Interviewer: The target is a DNA-binding protein from Alphaproteobacteria: MDIRDIFAQNIRRVRRQRGVSQEELASLANIDRTYVSALERSVYSASLDVVASIAKALDVEPHELLLKSRRN

The starting binder is an antibody Fv, numbered sequentially along each chain: VH: QVQLQQPGAELVKPGTSMKLSCKASGYGSTQKFIHWVKQRPGQGLEWIGMILRDKDYKKYNENFKSKATLTVDKSSSTAYMQFSSLTSEDSAVYYCVRLRIRPFTDNPNSTYWGQGTTLTVSS VL: DIVLTQSPASLAVSLGQRATISCRASESLDEGDYNDLHWYQQKPGQPPKLLIFRASYRASGIPVRFSGSGSRTDFTLTINPVEADDVATYYCHQIYQLPWTFGSGTKLEIK

In silico complex, binder last:
Amino acid sequence: MDIRDIFAQNIRRVRRQRGVSQEELASLANIDRTYVSALERSVYSASLDVVASIAKALDVEPHELLLKSRRN
Amino acid sequence: QVQLQQPGAELVKPGTSMKLSCKASGYGSTQKFIHWVKQRPGQGLEWIGMILRDKDYKKYNENFKSKATLTVDKSSSTAYMQFSSLTSEDSAVYYCVRLRIRPFTDNPNSTYWGQGTTLTVSS
Amino acid sequence: DIVLTQSPASLAVSLGQRATISCRASESLDEGDYNDLHWYQQKPGQPPKLLIFRASYRASGIPVRFSGSGSRTDFTLTINPVEADDVATYYCHQIYQLPWTFGSGTKLEIK
């Protein structure tokens, strides 16, 4: 599984649990909403700084957004 | 260890407004989301809403949008829930809760409940 | 909103026997790796205490006689053997999505 797919899947999962829309996540992480959408579609490779900003916005550690699904 | 400190009891008259506090302290208090839960005597638990401690970002249960306002004071690490126009239906125990939700975790130690504030609204 | 239907509302069990509590969700709580359902124990005058998280994982310090099972929409809390200290009300709780919702509770008594 591509690391971009793992990141996208984990963002979607955690956002759902917290009730955070893509637009709200973009605001909290101080990045563009279309960039959030692109990350969740595995289109772009996020920088380490972007991974950290999204993790902070979702109140998780950065590495947790990069962990592969246990069922795979 | 994180602790969530709440006053034990509050007695108020109908029609007034009231502000309940929840002060976070201790190790591991980096988690930002604070949730509020209502429990009426002999009834189940209801989620009221959540607020992000570092920013004015909040979500409400639709059933509580007109009743409660969530705020934070970052300098004192204190979250507040303010009621508008109290009625007897507001008499309940109110908990503040910090629950870390992680994609993968086998460590539940980040789940903390305050001791609860018993609010009594009596005429 | 996800409705959690908890049964029975009350349960009387002899010391040393098995107690079984059911929680059914109106929507699947399966988020891929886990089922986002928790079980709590609550004694009078105390906040809820976490017993089982994500359907089947025992919280730190919880005795092995407490276990959780189930997936998607059907979940079970099992207490075996029941001890006197287990007299309490038990709640299921989903964190799959907002709003958080809870079962209506099961009061456990010793007969």

What does the site look like?

Designer: It is highly charged. The light chain faces the target's Arg13, Arg16, Gln17 and basic tail, while the heavy chain covers its Val20, Leu28 and acidic Glu24, Asp59 and Glu64. Nothing here has been made or measured; all structures and outcomes are computed.

Interviewer: Call the best design so far the template. Would you expect heavy-chain Pro103Thr with light-chain Asp33Asn and Tyr96Phe to help engage the target?

Designer: No, they should hinder engagement. Light-chain Asn33 loses aspartate's salt bridge to target Arg13, and heavy-chain Thr103 gives up proline's packing against target Asn10 and Glu64. Light-chain Phe96 keeps tyrosine's contacts. Either loss could matter, but this step cannot separate them.

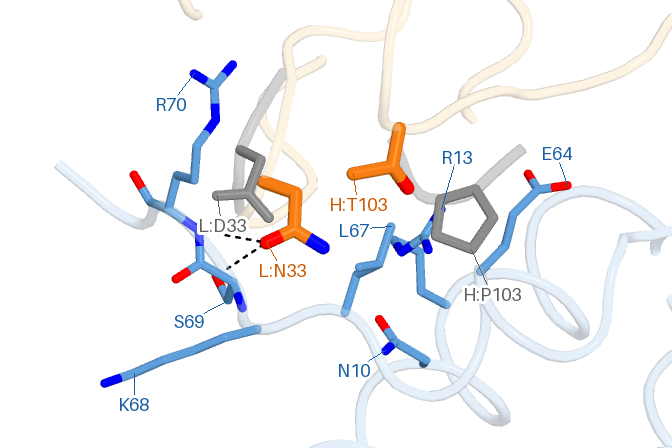
Light-chain Asp33Asn and heavy-chain Pro103Thr near target Asn10, Arg13 and Glu64, with old side chains gray, new ones orange and target residues blue. In every panel, a dashed line is a polar contact in that particular model; a bond that most other predictions lack is treated as absent in the text.

Interviewer: Do heavy-chain Lys55Ile and light-chain Tyr57Trp and Tyr96Arg leave affinity intact?

Designer: No, predicted affinity drops. Heavy-chain Ile55 trades a hydrogen bond to target Leu28's backbone for packing, and light-chain Trp57 settles against target Arg70. Light-chain Arg96 loses tyrosine's packing and backbone hydrogen bond with target Arg16. Placing arginine beside arginine is a plausible culprit, though unproven.

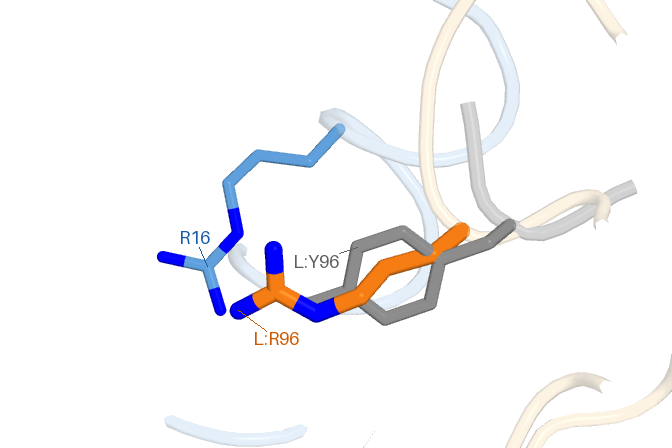
Light-chain Tyr96Arg beside target Arg16.

Interviewer: Should heavy-chain Arg102Ser be considered a downgrade?

Designer: No, it is a predicted upgrade and becomes the template. The arginine in CDR-H3 packs against target Glu64 and forms a salt bridge, whereas serine simply hydrogen-bonds to it. Elsewhere, light-chain Glu31 gains a salt bridge to target Arg16. Perhaps a small, neutral residue sits more comfortably against this arginine-rich protein.

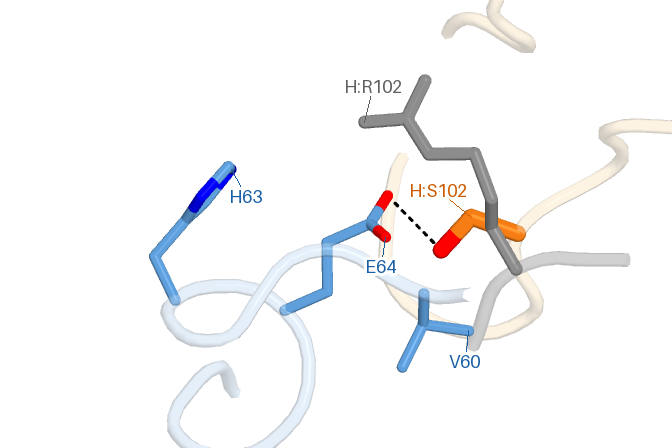
Heavy-chain Arg102Ser near target Val60, His63 and Glu64.

Interviewer: Would you expect light-chain Ile95His to help?

Designer: No, predicted engagement seems unaffected, so isoleucine stays. Both side chains only graze target Gln17, which may be why this CDR-L3 position accepts the more polar ring.

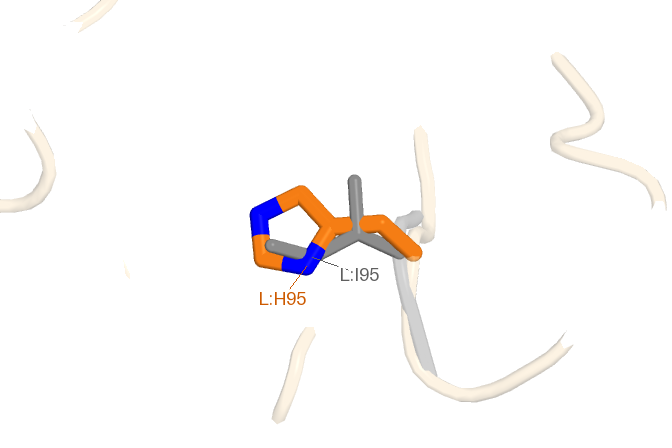
Light-chain Ile95His, with no target residue close enough to be drawn.

Interviewer: Does heavy-chain Gln31Lys preserve affinity?

Designer: No, affinity is expected to fall. Glutamine in CDR-H1 rests against target Lys56. Lysine does too, but brings two positive charges together, and their repulsion is the likely cost.

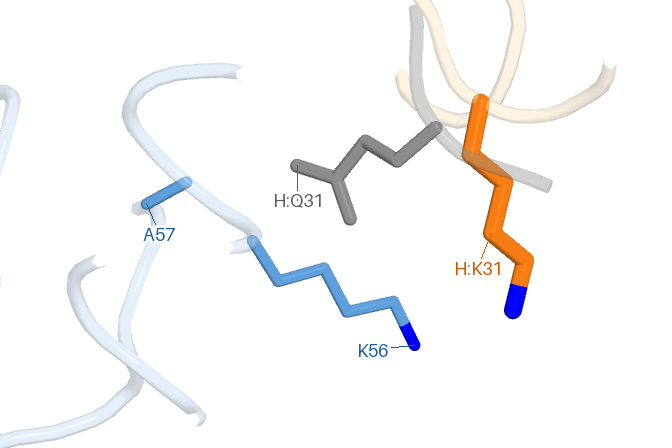
Heavy-chain Gln31Lys near target Lys56 and Ala57.

Interviewer: Is combining heavy-chain Phe104Trp and Asp106Ser with light-chain Ile95Trp a downgrade?

Designer: Yes, a predicted downgrade. Heavy-chain Phe104 lies against target Asn10, Glu64, Leu67 and Ser69, while tryptophan keeps only the last two. Heavy-chain position 106 makes no lasting contact either way, and light-chain Trp95 still just brushes target Gln17. The larger ring at heavy-chain 104 may fit poorly, but the other replacements could contribute.

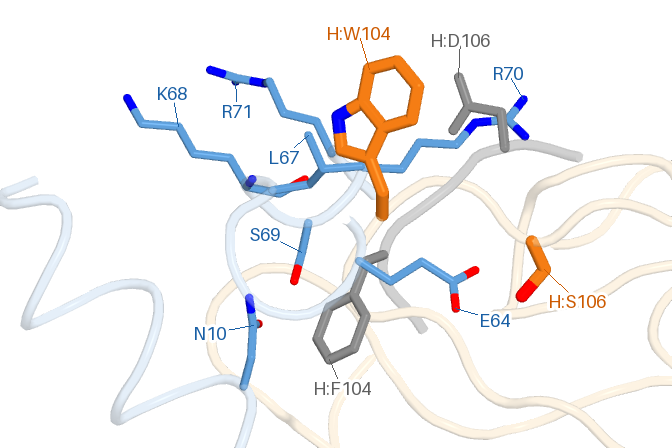
Heavy-chain Phe104Trp and Asp106Ser near target Asn10, Glu64 and Leu67 through Arg71.

Interviewer: Would light-chain Leu98Tyr help engagement?

Designer: No, it should hinder it severely. Leucine in CDR-L3 packs against target Arg18 and Gly19. Tyrosine keeps that packing and adds hydrogen bonds to the backbone of target Gln17 and Arg18, although light-chain Glu31 loses its salt bridge to target Arg16. These contacts hardly explain so large a loss; the ring may be too bulky here.

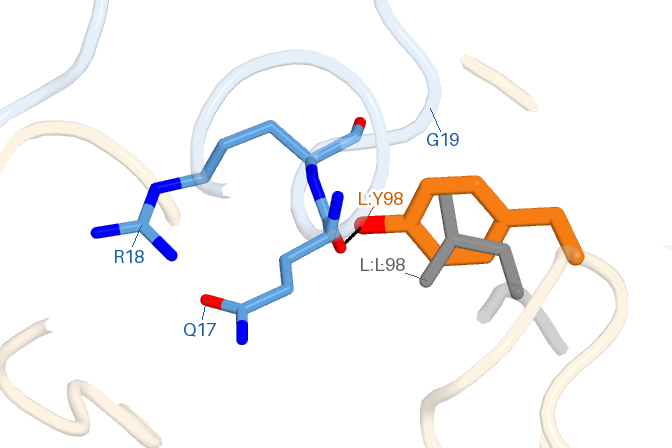
Light-chain Leu98Tyr against target Gln17, Arg18 and Gly19.

Interviewer: Does light-chain Gly32Asn leave affinity unchanged?

Designer: No, predicted affinity actually increases, and this becomes the template. Glycine makes no stable contact, asparagine only skims target Gln9, and light-chain Glu31 loses its salt bridge to target Arg13. The contacts don't account for the gain. Replacing a flexible glycine might steady CDR-L1.

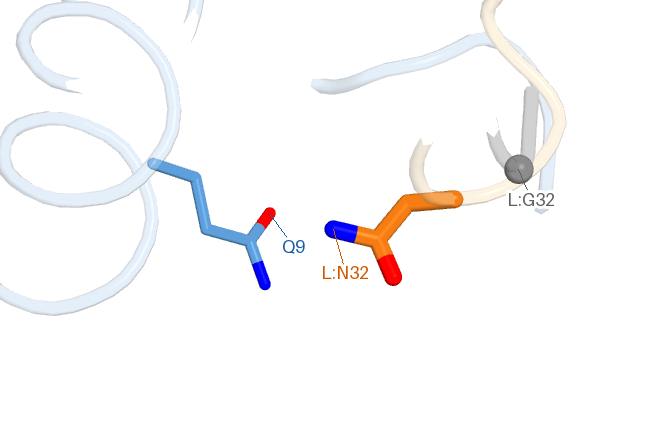
Light-chain Gly32Asn near target Gln9.

Interviewer: Should we count heavy-chain Asn107Val as a downgrade?

Designer: Yes, the prediction is a downgrade. Asparagine sits at the fringe of target Glu64, and valine makes only glancing contact with it and target His63. Heavy-chain Arg100 also loses its salt bridge to target Glu61. A nonpolar, branched residue may suit this polar edge less well.

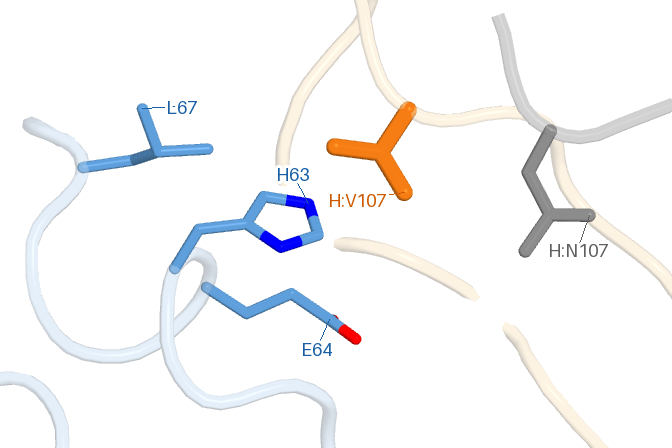
Heavy-chain Asn107Val near target His63, Glu64 and Leu67, with the old binder laid onto the new pose.

Interviewer: Would you expect light-chain Tyr96Phe to help on its own?

Designer: No, engagement looks unaffected in the prediction, and the template stands. Both rings pack against target Arg16, and the hydrogen bond to it comes from the binder's backbone, so the hydroxyl appears dispensable. Heavy-chain Arg100 again loses target Glu61, which makes that bridge a doubtful explanation for the previous step.

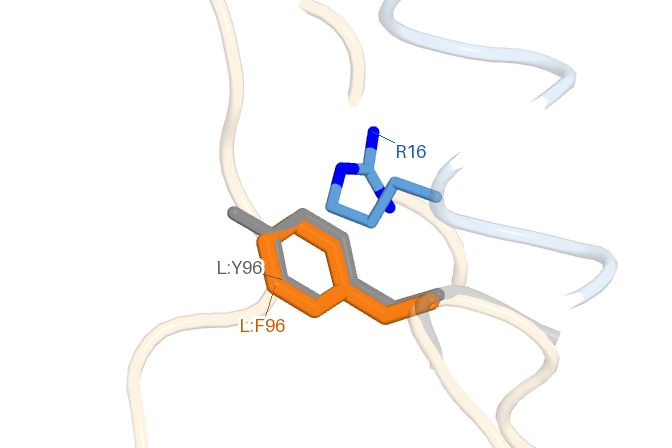
Light-chain Tyr96Phe beside target Arg16.

Interviewer: Does affinity stay the same with heavy-chain Tyr57Phe plus light-chain Tyr96Phe and Trp100Tyr?

Designer: No, computed affinity rises, and all three enter the template. Heavy-chain Phe57 gives up a hydrogen bond to target Glu24 but still packs against it, Val20 and Leu28. Light-chain Tyr100 keeps tryptophan's hydrogen bond to target Gln17's backbone and adds packing there. Light-chain Phe96 holds its contacts and is neutral alone, so the gain probably involves one or both of the others.

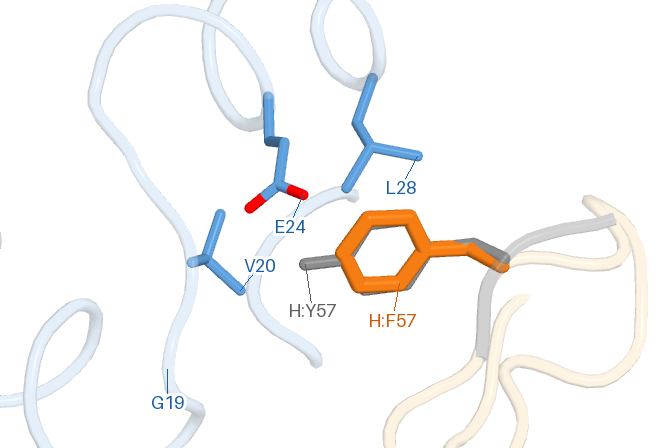
Heavy-chain Tyr57Phe near target Gly19, Val20, Glu24 and Leu28.

Interviewer: Is the variant with heavy-chain Ser29Leu, Phe33Ile and Thr105Ser a downgrade?

Designer: No, it is predicted to be essentially a lateral move and isn't kept. Heavy-chain Ile33 preserves phenylalanine's packing against target Arg18 and Asp59, and its backbone hydrogen bond to Asp59. The other two replacements lose only faint contacts with target Lys56 and Arg70.

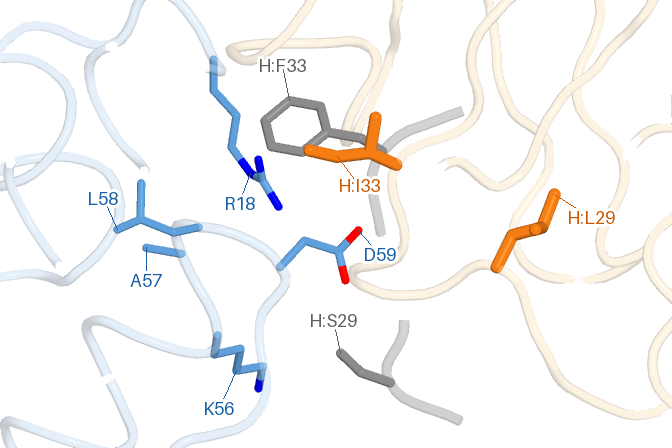
Heavy-chain Phe33Ile and Ser29Leu near target Arg18 and Lys56 through Asp59.

Interviewer: Would light-chain Asn32His, Tyr57Leu and Tyr100Arg help engage the target?

Designer: No, they should hinder engagement greatly. Light-chain His32 gains a hydrogen bond to target Gln9, and light-chain Leu57 loses a marginal contact with target Arg70. Light-chain Arg100 abandons tyrosine's hydrogen bond and packing with target Gln17 and puts positive charge near target Arg18. That is the likeliest cause, though it isn't isolated.

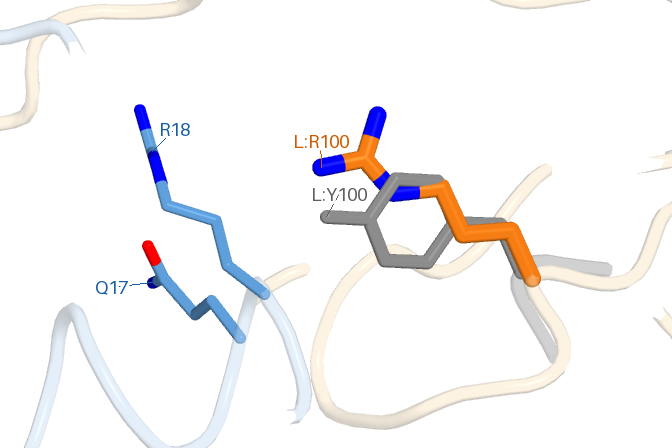
Light-chain Tyr100Arg near target Gln17 and Arg18.

Interviewer: Does light-chain Asp36Lys leave affinity intact?

Designer: No, modelled affinity drops. Aspartate hydrogen-bonds to target Gln17, which lysine scarcely reaches, and light-chain Tyr100 loses its packing there too. Reversing the charge beside a basic helix probably adds to the cost.

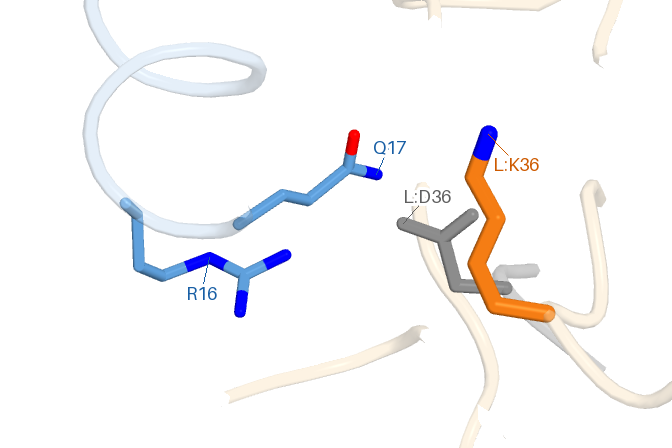
Light-chain Asp36Lys near target Arg16 and Gln17.

Interviewer: Should heavy-chain Arg100His be considered a downgrade?

Designer: No, the prediction is about level, so arginine remains. It forms a salt bridge with target Glu64 and a hydrogen bond to target Asp59's backbone. Histidine offers just a hydrogen bond to that glutamate, suggesting a polar contact is enough.

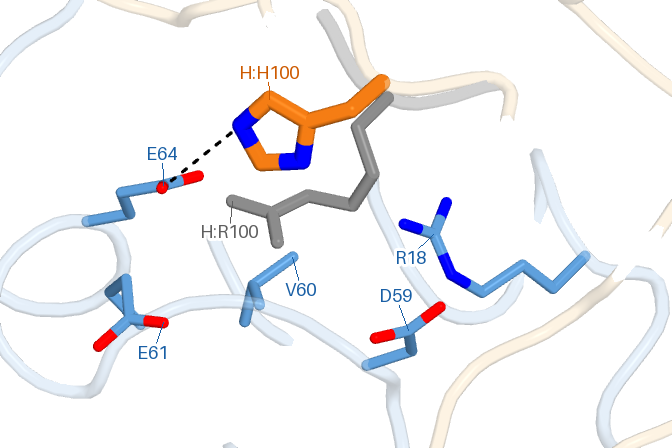
Heavy-chain Arg100His near target Asp59, Glu61 and Glu64.

Interviewer: Which design comes out best overall?

Designer: The one carrying heavy-chain Tyr57Phe and Arg102Ser with light-chain Gly32Asn, Tyr96Phe and Trp100Tyr. It is predicted to bind far better than the start, with a confidently modelled interface: VH: QVQLQQPGAELVKPGTSMKLSCKASGYGSTQKFIHWVKQRPGQGLEWIGMILRDKDFKKYNENFKSKATLTVDKSSSTAYMQFSSLTSEDSAVYYCVRLRISPFTDNPNSTYWGQGTTLTVSS VL: DIVLTQSPASLAVSLGQRATISCRASESLDENDYNDLHWYQQKPGQPPKLLIFRASYRASGIPVRFSGSGSRTDFTLTINPVEADDVATYYCHQIFQLPYTFGSGTKLEIK

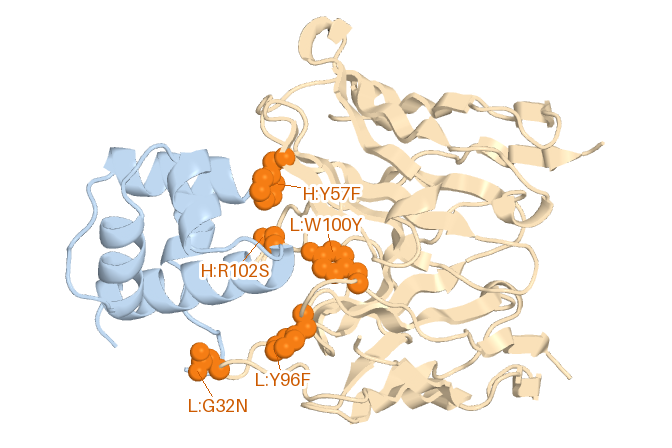
The whole final complex, with the target pale blue, the binder pale orange and side chains that differ from the start as orange spheres.

Interviewer: So what does this target want from a binder?

Designer: Along the target's stretch from Arg13 to Gly19, the predictions favor acidic, aromatic and compact nonpolar partners. On the light chain, that means Glu31 and Asp36 for polar contacts, an aromatic ring at 96, leucine at 98 and tyrosine at 100, with asparagine preferred to glycine at 32.

On the heavy chain, the favored design lays Phe57 over target Val20 and Leu28, a hydrophobic residue at 33 against target Arg18, and Phe104 against target Leu67. Heavy-chain Lys59 and Arg98 pair with target Glu24 and Asp59. Near target Glu64, polar side chains seem sufficient, with serine preferred to arginine at heavy-chain 102.

The predictions argue against new positive charge beside the target's Arg16, Arg18 or Lys56, against tyrosine at light-chain 98 despite its extra hydrogen bonds, and against valine at heavy-chain 107.